Nanobody variants against a bacterial ClpS core domain-containing protein

Target, adaptor protein ClpS core domain-containing protein (possibly one domain of it): MLAQAAAPPPGQLAPEEVVDVGTGGGEGSKVFLFNCECHSFEEVISQLLKAVPGMIRPLAEKLAWRVHTQGLAEVFRGSASECDRVAKVLGETGLIVQVL
Starting nanobody (VHH), numbered sequentially along the chain: EVQLVESGGGLVQPGGSLRLSCAASGFTFSDYFMSWVRQAPGKGLEWVSYISSGSYFINYADSVKGRFTISRDNSKNTLYLQMNSLRAEDTASYYCARLGRIGAGADVWGQGTLVTVSS

Co-folded model of the target and the binder:
């Protein structure tokens, strides 16, 4: 059994690291999505498209990959209330999220 | 039965090209991120490339960037690797791998196809 596949190269993330996610208009709060090994890529992508204003599939796929390789990704910035709404929708399927 | 079957390997001269195929069956291919991983004789596994389920996100190892192109055809349940400008150090068994759960390693592997690059 090949229990551990080759890890993605860390350097592949640096040139594409500037992840431009939608904003809620206010500054101060961010929504982070964390790895849990309990969801497929498609489940994560679908929930990002549902939860995050202005999310498009190319970005959702990139963010899912970032969670896979880095353990977390910032998926939204906005006001505290907007981030709470985004986090609530993301969490509906058991995704692990945090508002900071 | 979940299966991945690679084909297209063989003997090629340096500077040559090969196209590898991986036929997927037994699962919804379009739901999964896929990868190519290679293993040179006597060496460990080396990541080659990843492609997202919708092909919007694609990444390559630095050692193959600019020479290899990953692609997929979800209507044919097939993953591809176009390998150009081949070098002796590309000699390896090439494996098609399915990425199952986010954060986990690959959960389904093919049997591999051997690529030998030799003068």
């Amino acid at each position: 059994m090949l229990a551990q596949a080759a890890a993605p190269p860390p350097g592949q993330l640096a040139p594409e690291e500037v992840v431009d996610v939608g904003t809620g208009g206010g500054e101060g709060s961010k929504v982070f999505l964390f790895n849990c090994e309990c969801h497929s890529f498609e489940e994560v992508i679908s929930q990002l498209l549902k939860a995050v204003p202005g999310m498009i599939r190319p970005l959702a796929e990139k963010l899912a990959w970032r969670v896979h390789t880095q353990g977390l990704a910032e998926v939204f910035r906005g006001s505290a209330s907007e981030c709470d709404r985004v986090a609530k929708v993301l969490g509906e399927t058991g995704l692990i999220v945090q508002v900071l | 039965e979940v299966q991945l079957v690679e084909s297209g390997g063989g003997l090629v001269q340096p500077g040559g090209s090969l196209r590898l195929s991986c036929a997927a069956s037994g699962f919804t291919f379009s739901d999964y991120f896929m990868s190519w991983v290679r293993q040179a004789p006597g060496k460990g596994l080396e990541w080659v490339s990843y492609i997202s389920s919708g092909s919007y996100f694609i990444n390559y190892a630095d050692s193959v960037k600019g020479r290899f192109t990953i692609s997929r055809d979800n209507s044919k349940n097939t993953l591809y690797l176009q390998m150009n400008s081949l070098r002796a150090e590309d000699t390896a068994s090439y494996y098609c791998a399915r990425l199952g759960r986010i954060g986990a390693g690959a959960d389904v592997w093919g049997q591999g196809t051997l690529v030998t690059v030799s003068s």
Every structure and every effect on binding described here was computed from predicted models of the interface, not measured.

1. The variant carried the mutations Asp31Tyr, Ser53Asp and Gly103Tyr, and its computed binding went down. In the parent sequence, Asp31 in CDR1 sat near the target's Glu42, an unfavorable pairing of like charges. Ser53 in CDR2 hydrogen-bonded to target Glu42 and Arg57, and the backbone of Gly103 in CDR3 hydrogen-bonded to target His68. None of the three new side chains could be placed reliably. Ser53Asp may have hurt by bringing another negative charge toward Glu42, but the mutations were not separated. The parent sequence was kept.

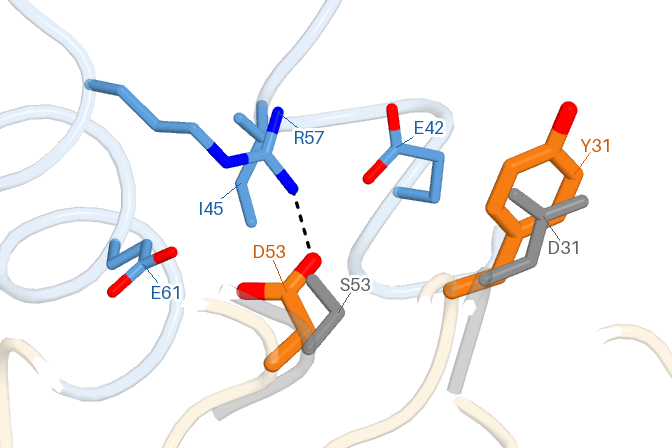
Close-up of Ser53Asp and Asp31Tyr, with the old side chains in gray, the new ones in orange and target residues Glu42, Ile45, Arg57 and Glu61 in blue. The close-ups each come from a single predicted structure, whose polar contacts are dashed; only those that persist from model to model count as bonds in the text.

2. Tyr50His, Leu99Tyr and Ala104Gly were combined next, and the modelled interaction was essentially unchanged. His50 in CDR2 still packed against target Pro8 and Trp65, as Tyr50 had. In CDR3, Leu99 had touched only Trp65; Tyr99 kept that contact, added Ala6 and Phe41, and hydrogen-bonded through its side chain to the backbone of Ala6. Residue 104 stayed at the edge of Glu37 and His68. The contacts do not explain why Tyr99's additions brought no predicted gain. The parent sequence did not change.

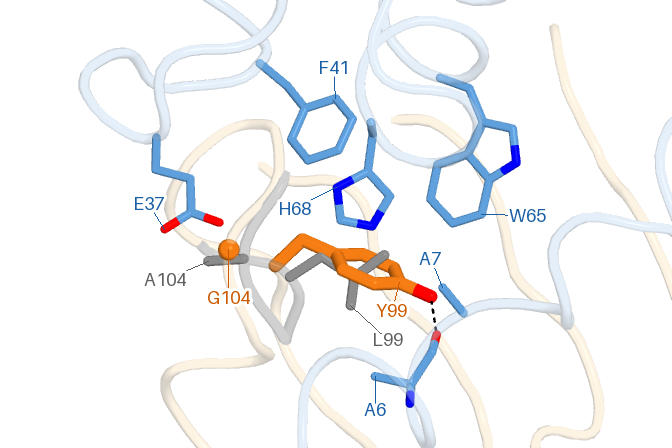
Close-up of Leu99Tyr and Ala104Gly, with target residues Ala6, Ala7, Glu37, Phe41, Trp65 and His68.

3. Phe57Leu and Arg101Gly together were predicted to impair binding. Phe57 in CDR2 had packed on target Lys62 and Trp65. Arg101 in CDR3 had lain against Glu37 and Cys38, its side chain hydrogen-bonding to the backbone of Cys38. Neither replacement had a dependable position in the model. Glycine has no side chain to replace arginine's packing, which probably contributed, though Phe57Leu may have as well. Neither mutation was carried forward.

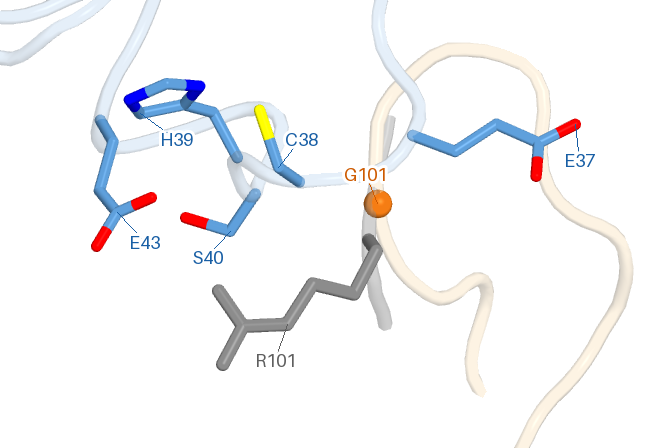
Close-up of Arg101Gly, with target residues Glu37, Cys38, His39, Ser40 and Glu43.

4. With Gly54Gln and Gly105Arg, computed binding went up. Gly54 in CDR2 had offered only a backbone hydrogen bond to target Glu61; Gln54 kept it and laid a side chain against Arg57. In CDR3, Gly105 had made no steady contact, whereas Arg105 hydrogen-bonded to Gln4. Nearby, Ser53 picked up a hydrogen bond to Glu61. Polar side chains reaching polar target residues probably helped, but the two mutations cannot be ranked. Both entered the parent sequence.

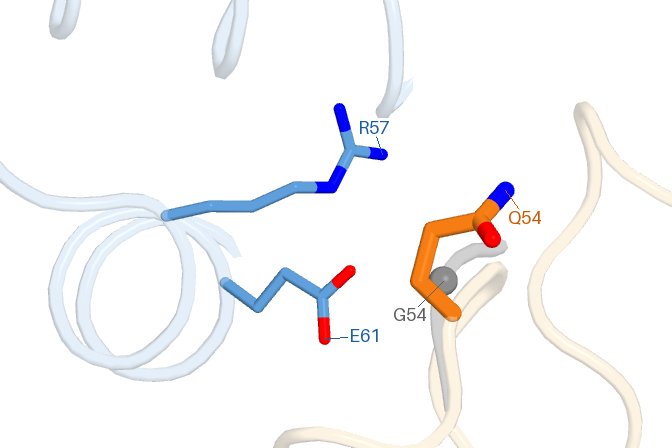
Close-up of Gly54Gln, with target residues Arg57 and Glu61.

5. Arg105Phe, tested alone, made the modelled interaction weaker. Arg105 had hydrogen-bonded to target Gln4; Phe105 instead packed on Ala3 and Ala7, while Arg101 gained a contact with His39. Losing the polar link to Gln4 may be part of the reason, yet the added packing shows that the contacts do not fully account for the result. Arg105 stayed in the parent sequence.

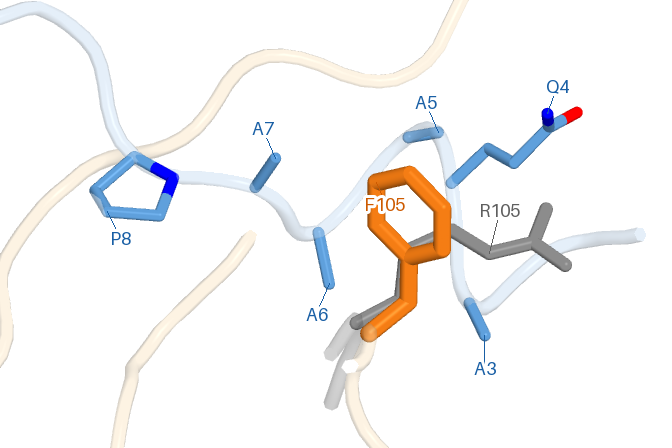
Close-up of Arg105Phe, with target residues Ala3, Gln4, Ala5, Ala6, Ala7 and Pro8.

6. The mutations Asp31Glu, Phe33Leu and Asn59His came together, and computed binding fell sharply. Asp31 still faced the like charge of target Glu42. Phe33, also in CDR1, had packed on Phe41, Ile45, Glu61 and Trp65, and Asn59 in CDR2 had rested on Gln12. The model gave no trustworthy placement for any of the replacements. Glutamate keeps the negative charge, so it would not be expected to ease the conflict with Glu42; the share of each mutation is unknown. The parent sequence stood.

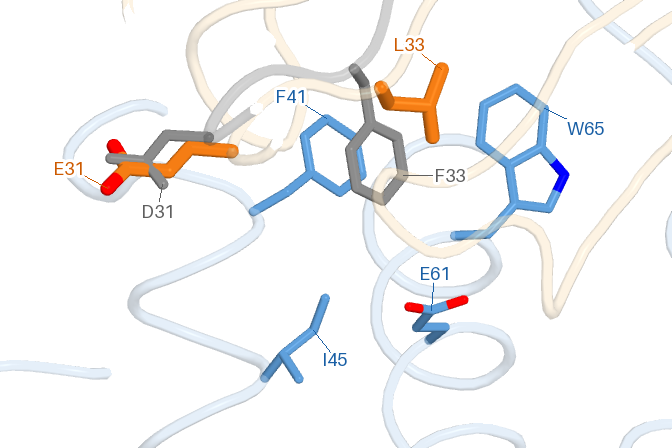
Close-up of Phe33Leu and Asp31Glu, with target residues Phe41, Ile45, Glu61 and Trp65.

7. Ser53Tyr, Phe57Glu and Arg101Tyr were predicted to impair binding severely as a set. Ser53 had hydrogen-bonded to target Arg57 and Glu61, Phe57 had packed on Glu61, Lys62 and Trp65, and Arg101 had packed on Glu37 while its side chain hydrogen-bonded to the backbone of Cys38. The positions of all three new residues were uncertain. Glu57 would bring a negative charge near Glu61, a plausible source of repulsion, but the other two changes could matter just as much. None was retained.

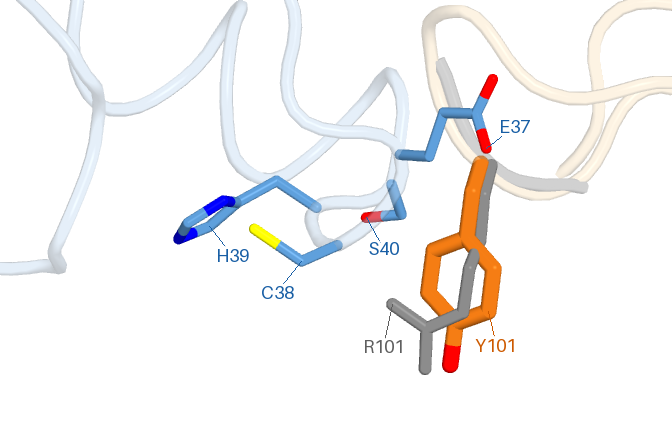
Close-up of Arg101Tyr, with target residues Glu37, Cys38, His39 and Ser40.

8. Phe33Pro was made on its own, and the modelled interaction became much stronger. Phe33 had packed on target Phe41, Ile45, Glu61 and Trp65; Pro33 touched only Phe41. Elsewhere, framework Trp47 gained packing on Ala6, Ala7 and Pro8, while Leu99 lost its contact with Trp65. The smaller side chain may have made room for Trp47 to fit against that loop. Pro33 joined Gln54 and Arg105 in the parent sequence.

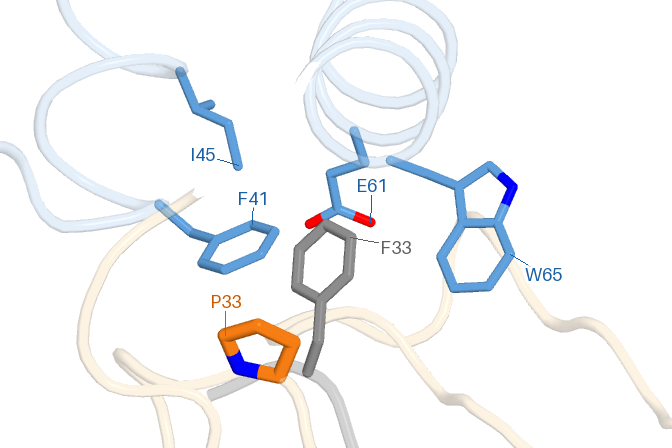
Close-up of Phe33Pro, with target residues Phe41, Ile45, Glu61 and Trp65.

9. A variant with Ser55Asn, Leu99Asp and Arg101Ser showed a large drop in computed binding. Residue 55 in CDR2 remained at the margin of target Glu61. Asp99 still lay against Phe41, as Leu99 had, but Ser101 kept only marginal contact where Arg101 had packed on Glu37, Cys38 and His39. Trp47 lost Ala6 and Ala7, and framework Val37 lost Ala5, despite a new contact between Trp109 and Ala6 and a backbone-to-backbone hydrogen bond between Ile102 and Glu37. A charged aspartate suits aromatic Phe41 less well than leucine does, a likely but unisolated factor. The parent sequence was left alone.

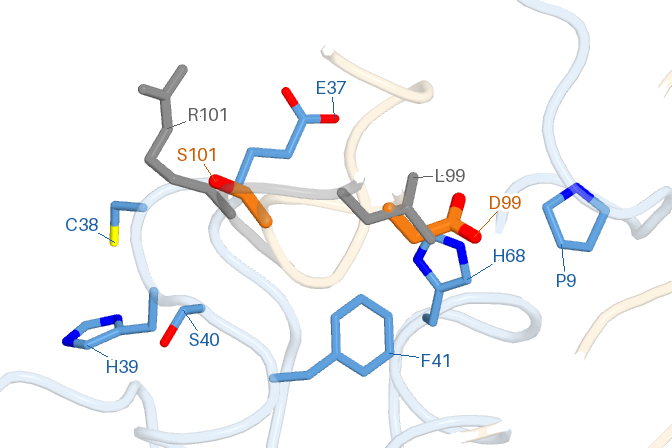
Close-up of Arg101Ser and Leu99Asp, with target residues Pro9, Glu37, Cys38, His39, Ser40, Phe41 and His68.

10. Gln54Ser, Tyr56Ser and Gly103Phe together made the modelled interaction much weaker. Gln54 had packed on target Arg57, and Tyr56 in CDR2 on Arg57, Pro58 and Glu61; both also hydrogen-bonded to Glu61 through their backbones. Gly103's backbone had bonded to His68. The replacements could not be positioned with confidence. Serine is much smaller than tyrosine, so lost packing at 56 is one possible cause among three. All three mutations were dropped.

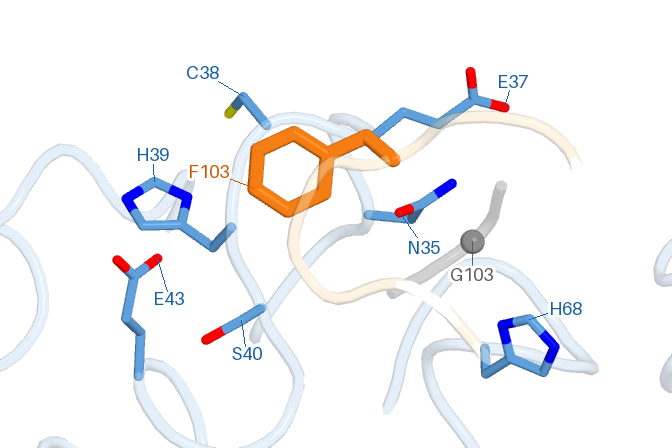
Close-up of Gly103Phe, laid onto the earlier design's pose, with target residues Asn35, Glu37, Cys38, His39, Ser40, Glu43 and His68.

11. Asp31Asn, Phe57Gln and Arg105Pro were predicted to improve binding in combination. Asp31 had pressed its like charge against target Glu42; neutral Asn31 only grazed that residue. Gln57 retained the packing of Phe57 on Glu61, Lys62 and Trp65, and Pro105 packed on Ala3, which Arg105 had scarcely reached. Asn59 gained a hydrogen bond to Trp65, although Trp47 lost its contact there and Ser53 its bond to Glu42. Relief of charge repulsion at 31 probably helped, but no mutation was tested separately. All three were carried forward.

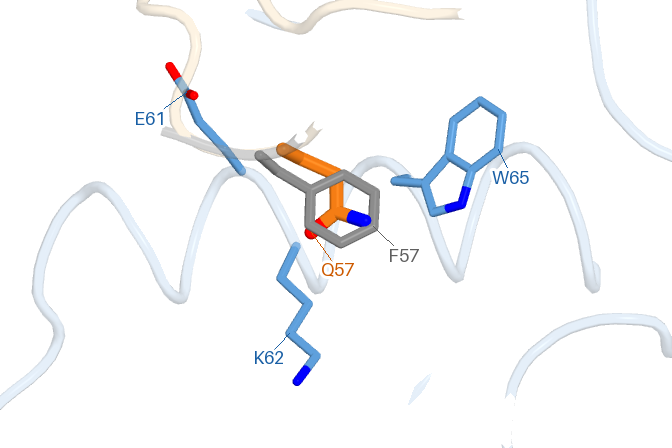
Close-up of Phe57Gln, with target residues Glu61, Lys62 and Trp65.

12. Tyr56Phe plus Asn59Gly sent computed binding down by a large margin. Phe56 preserved Tyr56's packing on target Arg57, Pro58 and Glu61 and its backbone hydrogen bond to Glu61. Asn59, by contrast, had packed on and hydrogen-bonded to Trp65, and Gly59 held no steady contact. Loss of the asparagine side chain is the more visible explanation, though removal of tyrosine's hydroxyl cannot be excluded. The parent sequence remained in place.

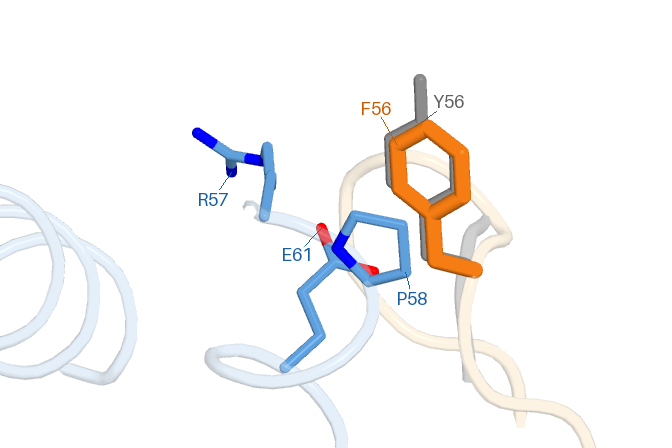
Close-up of Tyr56Phe, with target residues Arg57, Pro58 and Glu61.

13. Arg101Val, a single mutation, left the predicted binding about where it was. Arg101 had packed on target Glu37, Cys38 and His39, with a side-chain hydrogen bond to the backbone of Cys38. Val101 gave up that bond and the His39 contact but still packed on Glu37 and Cys38. The retained packing may be what matters most here. Arg101 was kept.

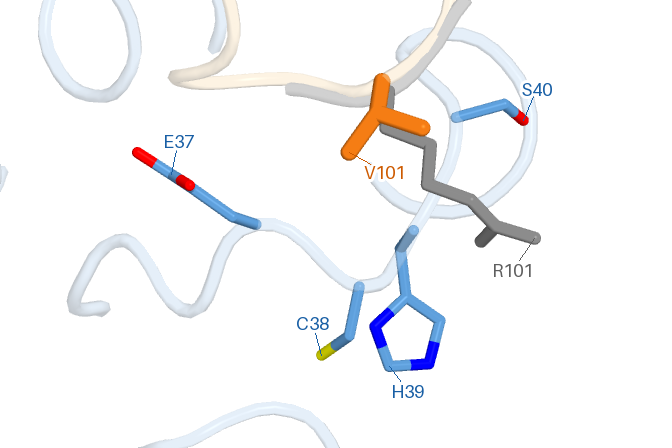
Close-up of Arg101Val, with target residues Glu37, Cys38, His39 and Ser40.

14. For Gly100Ser with Ala104Arg, the modelled interaction got weaker. Residue 100 in CDR3 continued to skim target Ser40 and Phe41. Arg104 kept Ala104's packing on Glu37 and added a side-chain hydrogen bond to that residue's backbone, while neighboring Arg101 lost its packing on Cys38. A second positive charge close to Arg101 may have disturbed it, but the contacts give only a partial explanation. Neither mutation was adopted.

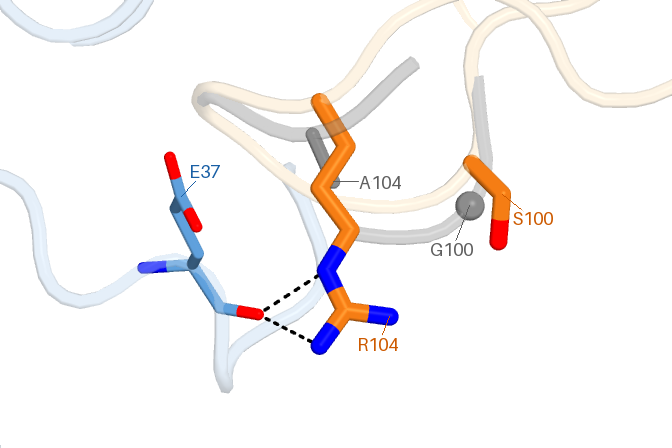
Close-up of Ala104Arg and Gly100Ser, with target residue Glu37.

15. Ile102Thr alone was predicted to impair binding greatly. Ile102 in CDR3 had packed among target Phe41, Val44, Ala64, Val67 and His68, with a backbone-to-backbone hydrogen bond to His39. In the variant the whole pose moved, leaving Thr102 merely near Gly91 and Gly94. Ser35 lost its packing and side-chain hydrogen bond at Ala6, and Val37 lost Ala5. Threonine is more polar than isoleucine and probably suits this largely hydrophobic site poorly. Ile102 was retained.

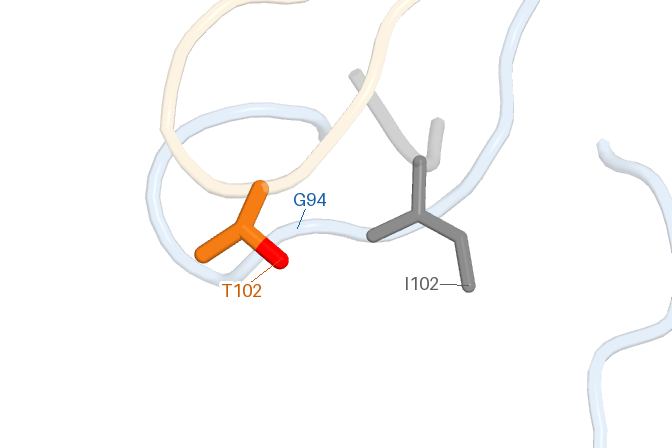
Close-up of Ile102Thr, with the old binder laid onto the new pose and target residue Gly94.

16. With Pro33Tyr, computed binding dropped steeply. Pro33 had touched only target Phe41; Tyr33 packed on Phe41, Ile45, Glu61 and Trp65, and its side chain hydrogen-bonded to the backbone of Glu61. Other contacts appeared too: Gln57 to the backbone of Pro58, Leu99 to Trp65, and Ile102 to Glu37, backbone to backbone. However, Gln57 and Asn59 both lost Trp65. The bulky aromatic ring may have displaced them. Pro33 stayed.

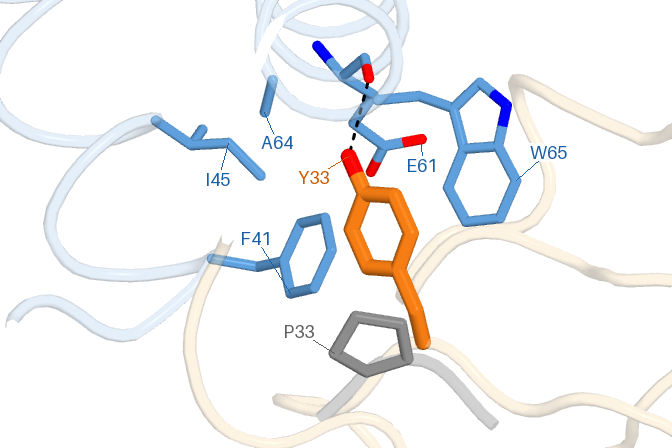
Close-up of Pro33Tyr, with target residues Phe41, Ile45, Glu61, Ala64 and Trp65.

17. Ser55Gln, Leu99Ile and Pro105Leu formed one variant, and its modelled interaction was far weaker. Gln55 stayed on the fringe of target Glu61. Ile99 kept Phe41 but lost Ala6, and Leu105 gave up Ala3 for a marginal approach to Gln4. Ser35 and Trp47 also lost their packing on Ala6. The changed side-chain shapes may have spoiled the fit to this alanine-rich segment, with no single mutation identifiable as the cause. The parent sequence was unchanged.

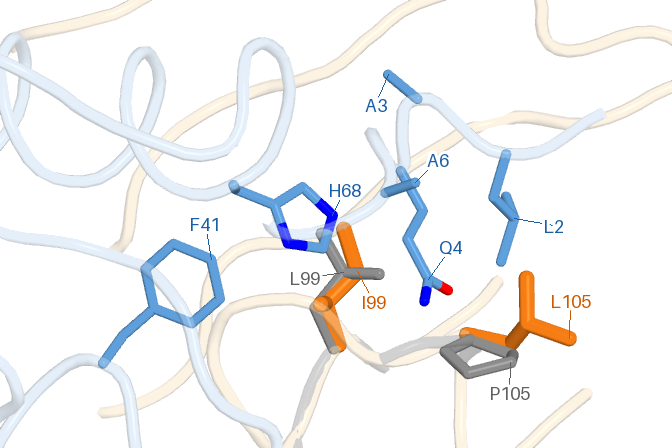
Close-up of Leu99Ile and Pro105Leu, with target residues Leu2, Ala3, Gln4, Ala6, Phe41 and His68.

18. Gln54Pro and Tyr56Phe, taken together, were predicted to impair binding strongly. Pro54 still packed on target Arg57 but lost the backbone hydrogen bond to Glu61. Phe56 again reproduced the listed contacts of Tyr56. Ser53, next to the new proline, lost its hydrogen bonds to Arg57 and Glu61. Proline's rigid ring may have disturbed this stretch, although Tyr56Phe could also have contributed. Both mutations were set aside.

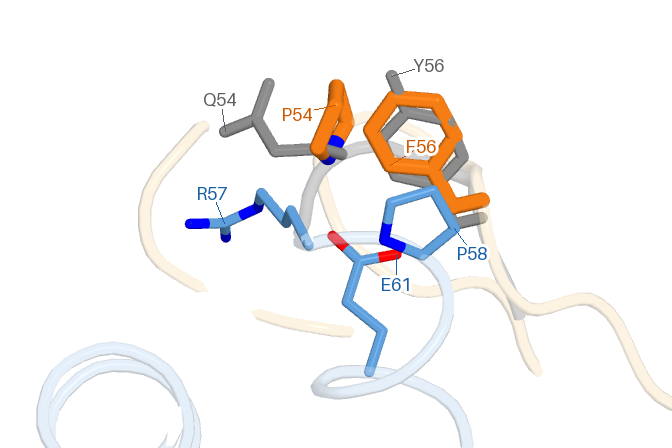
Close-up of Tyr56Phe and Gln54Pro, with target residues Arg57, Pro58 and Glu61.

19. Ser52Thr was tested singly, and computed binding went down markedly. Thr52 in CDR2 still packed on and hydrogen-bonded to target Glu61, just as Ser52 had. Ser53 gained a bond to Glu42 and Ile102 a backbone-to-backbone bond with Glu37, but Ser35 lost its packing on Ala6 and Gln57 its packing on Glu61. Threonine's extra bulk may be poorly tolerated here; the direct contacts do not show why. Ser52 was kept.

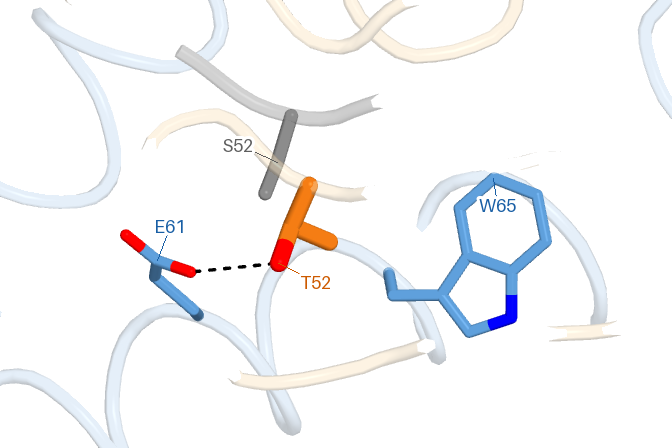
Close-up of Ser52Thr, with target residues Glu61 and Trp65.

The best design overall was therefore the parent sequence carrying Asp31Asn, Phe33Pro, Gly54Gln, Phe57Gln and Gly105Pro. Its predicted binding is far better than that of the starting nanobody.

Final nanobody: EVQLVESGGGLVQPGGSLRLSCAASGFTFSNYPMSWVRQAPGKGLEWVSYISSQSYQINYADSVKGRFTISRDNSKNTLYLQMNSLRAEDTASYYCARLGRIGAPADVWGQGTLVTVSS

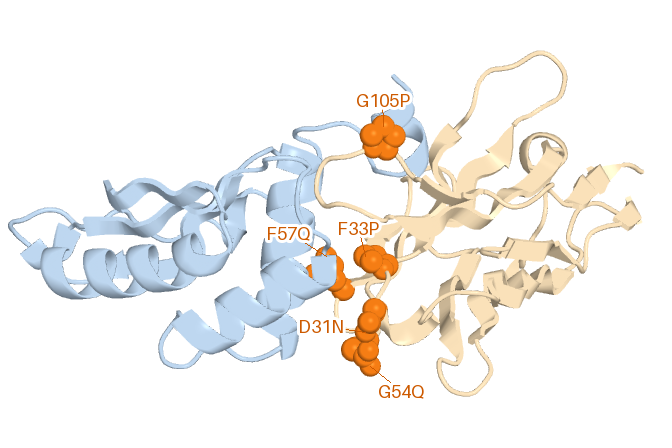
The whole final complex, with the target in pale blue, the binder in pale orange and the side chains that differ from the start as orange spheres.

The predictions favor a binder that puts a hydrophobic side chain, Ile102, among the target's Phe41, Val44, Ala64, Val67 and His68; threonine alone was very costly there. They favor compact Pro33 beside Phe41, since a large aromatic residue was much worse despite touching more of the target. Ser52 should stay small and polar against Glu61, as even threonine was poorly tolerated.

Other preferences are less certain because mutations came together. Gln54 and Tyr56 appear worth keeping along Arg57, Pro58 and Glu61, as does Asn59 at Trp65. Small, polar Ser53 also looks suitable. Near the acidic Glu42 and Glu61, neutral Asn31 and Gln57 look safer than acids. Gly103 is best left alone, since both bulky replacements occurred in losing variants. Leu99 suits Ala6 and Phe41, though tyrosine was tolerated in an earlier background. Pro105 fits beside Ala3; phenylalanine there was worse than arginine, and leucine appeared only in a losing combination. At 101, arginine and valine were nearly equivalent, so packing on Glu37 and Cys38 seems to matter more than charge.

Above all, the predictions warn against judging a mutation by the contacts it adds: Pro33Tyr gained several and still lost heavily, while Phe33Pro gave some up and improved.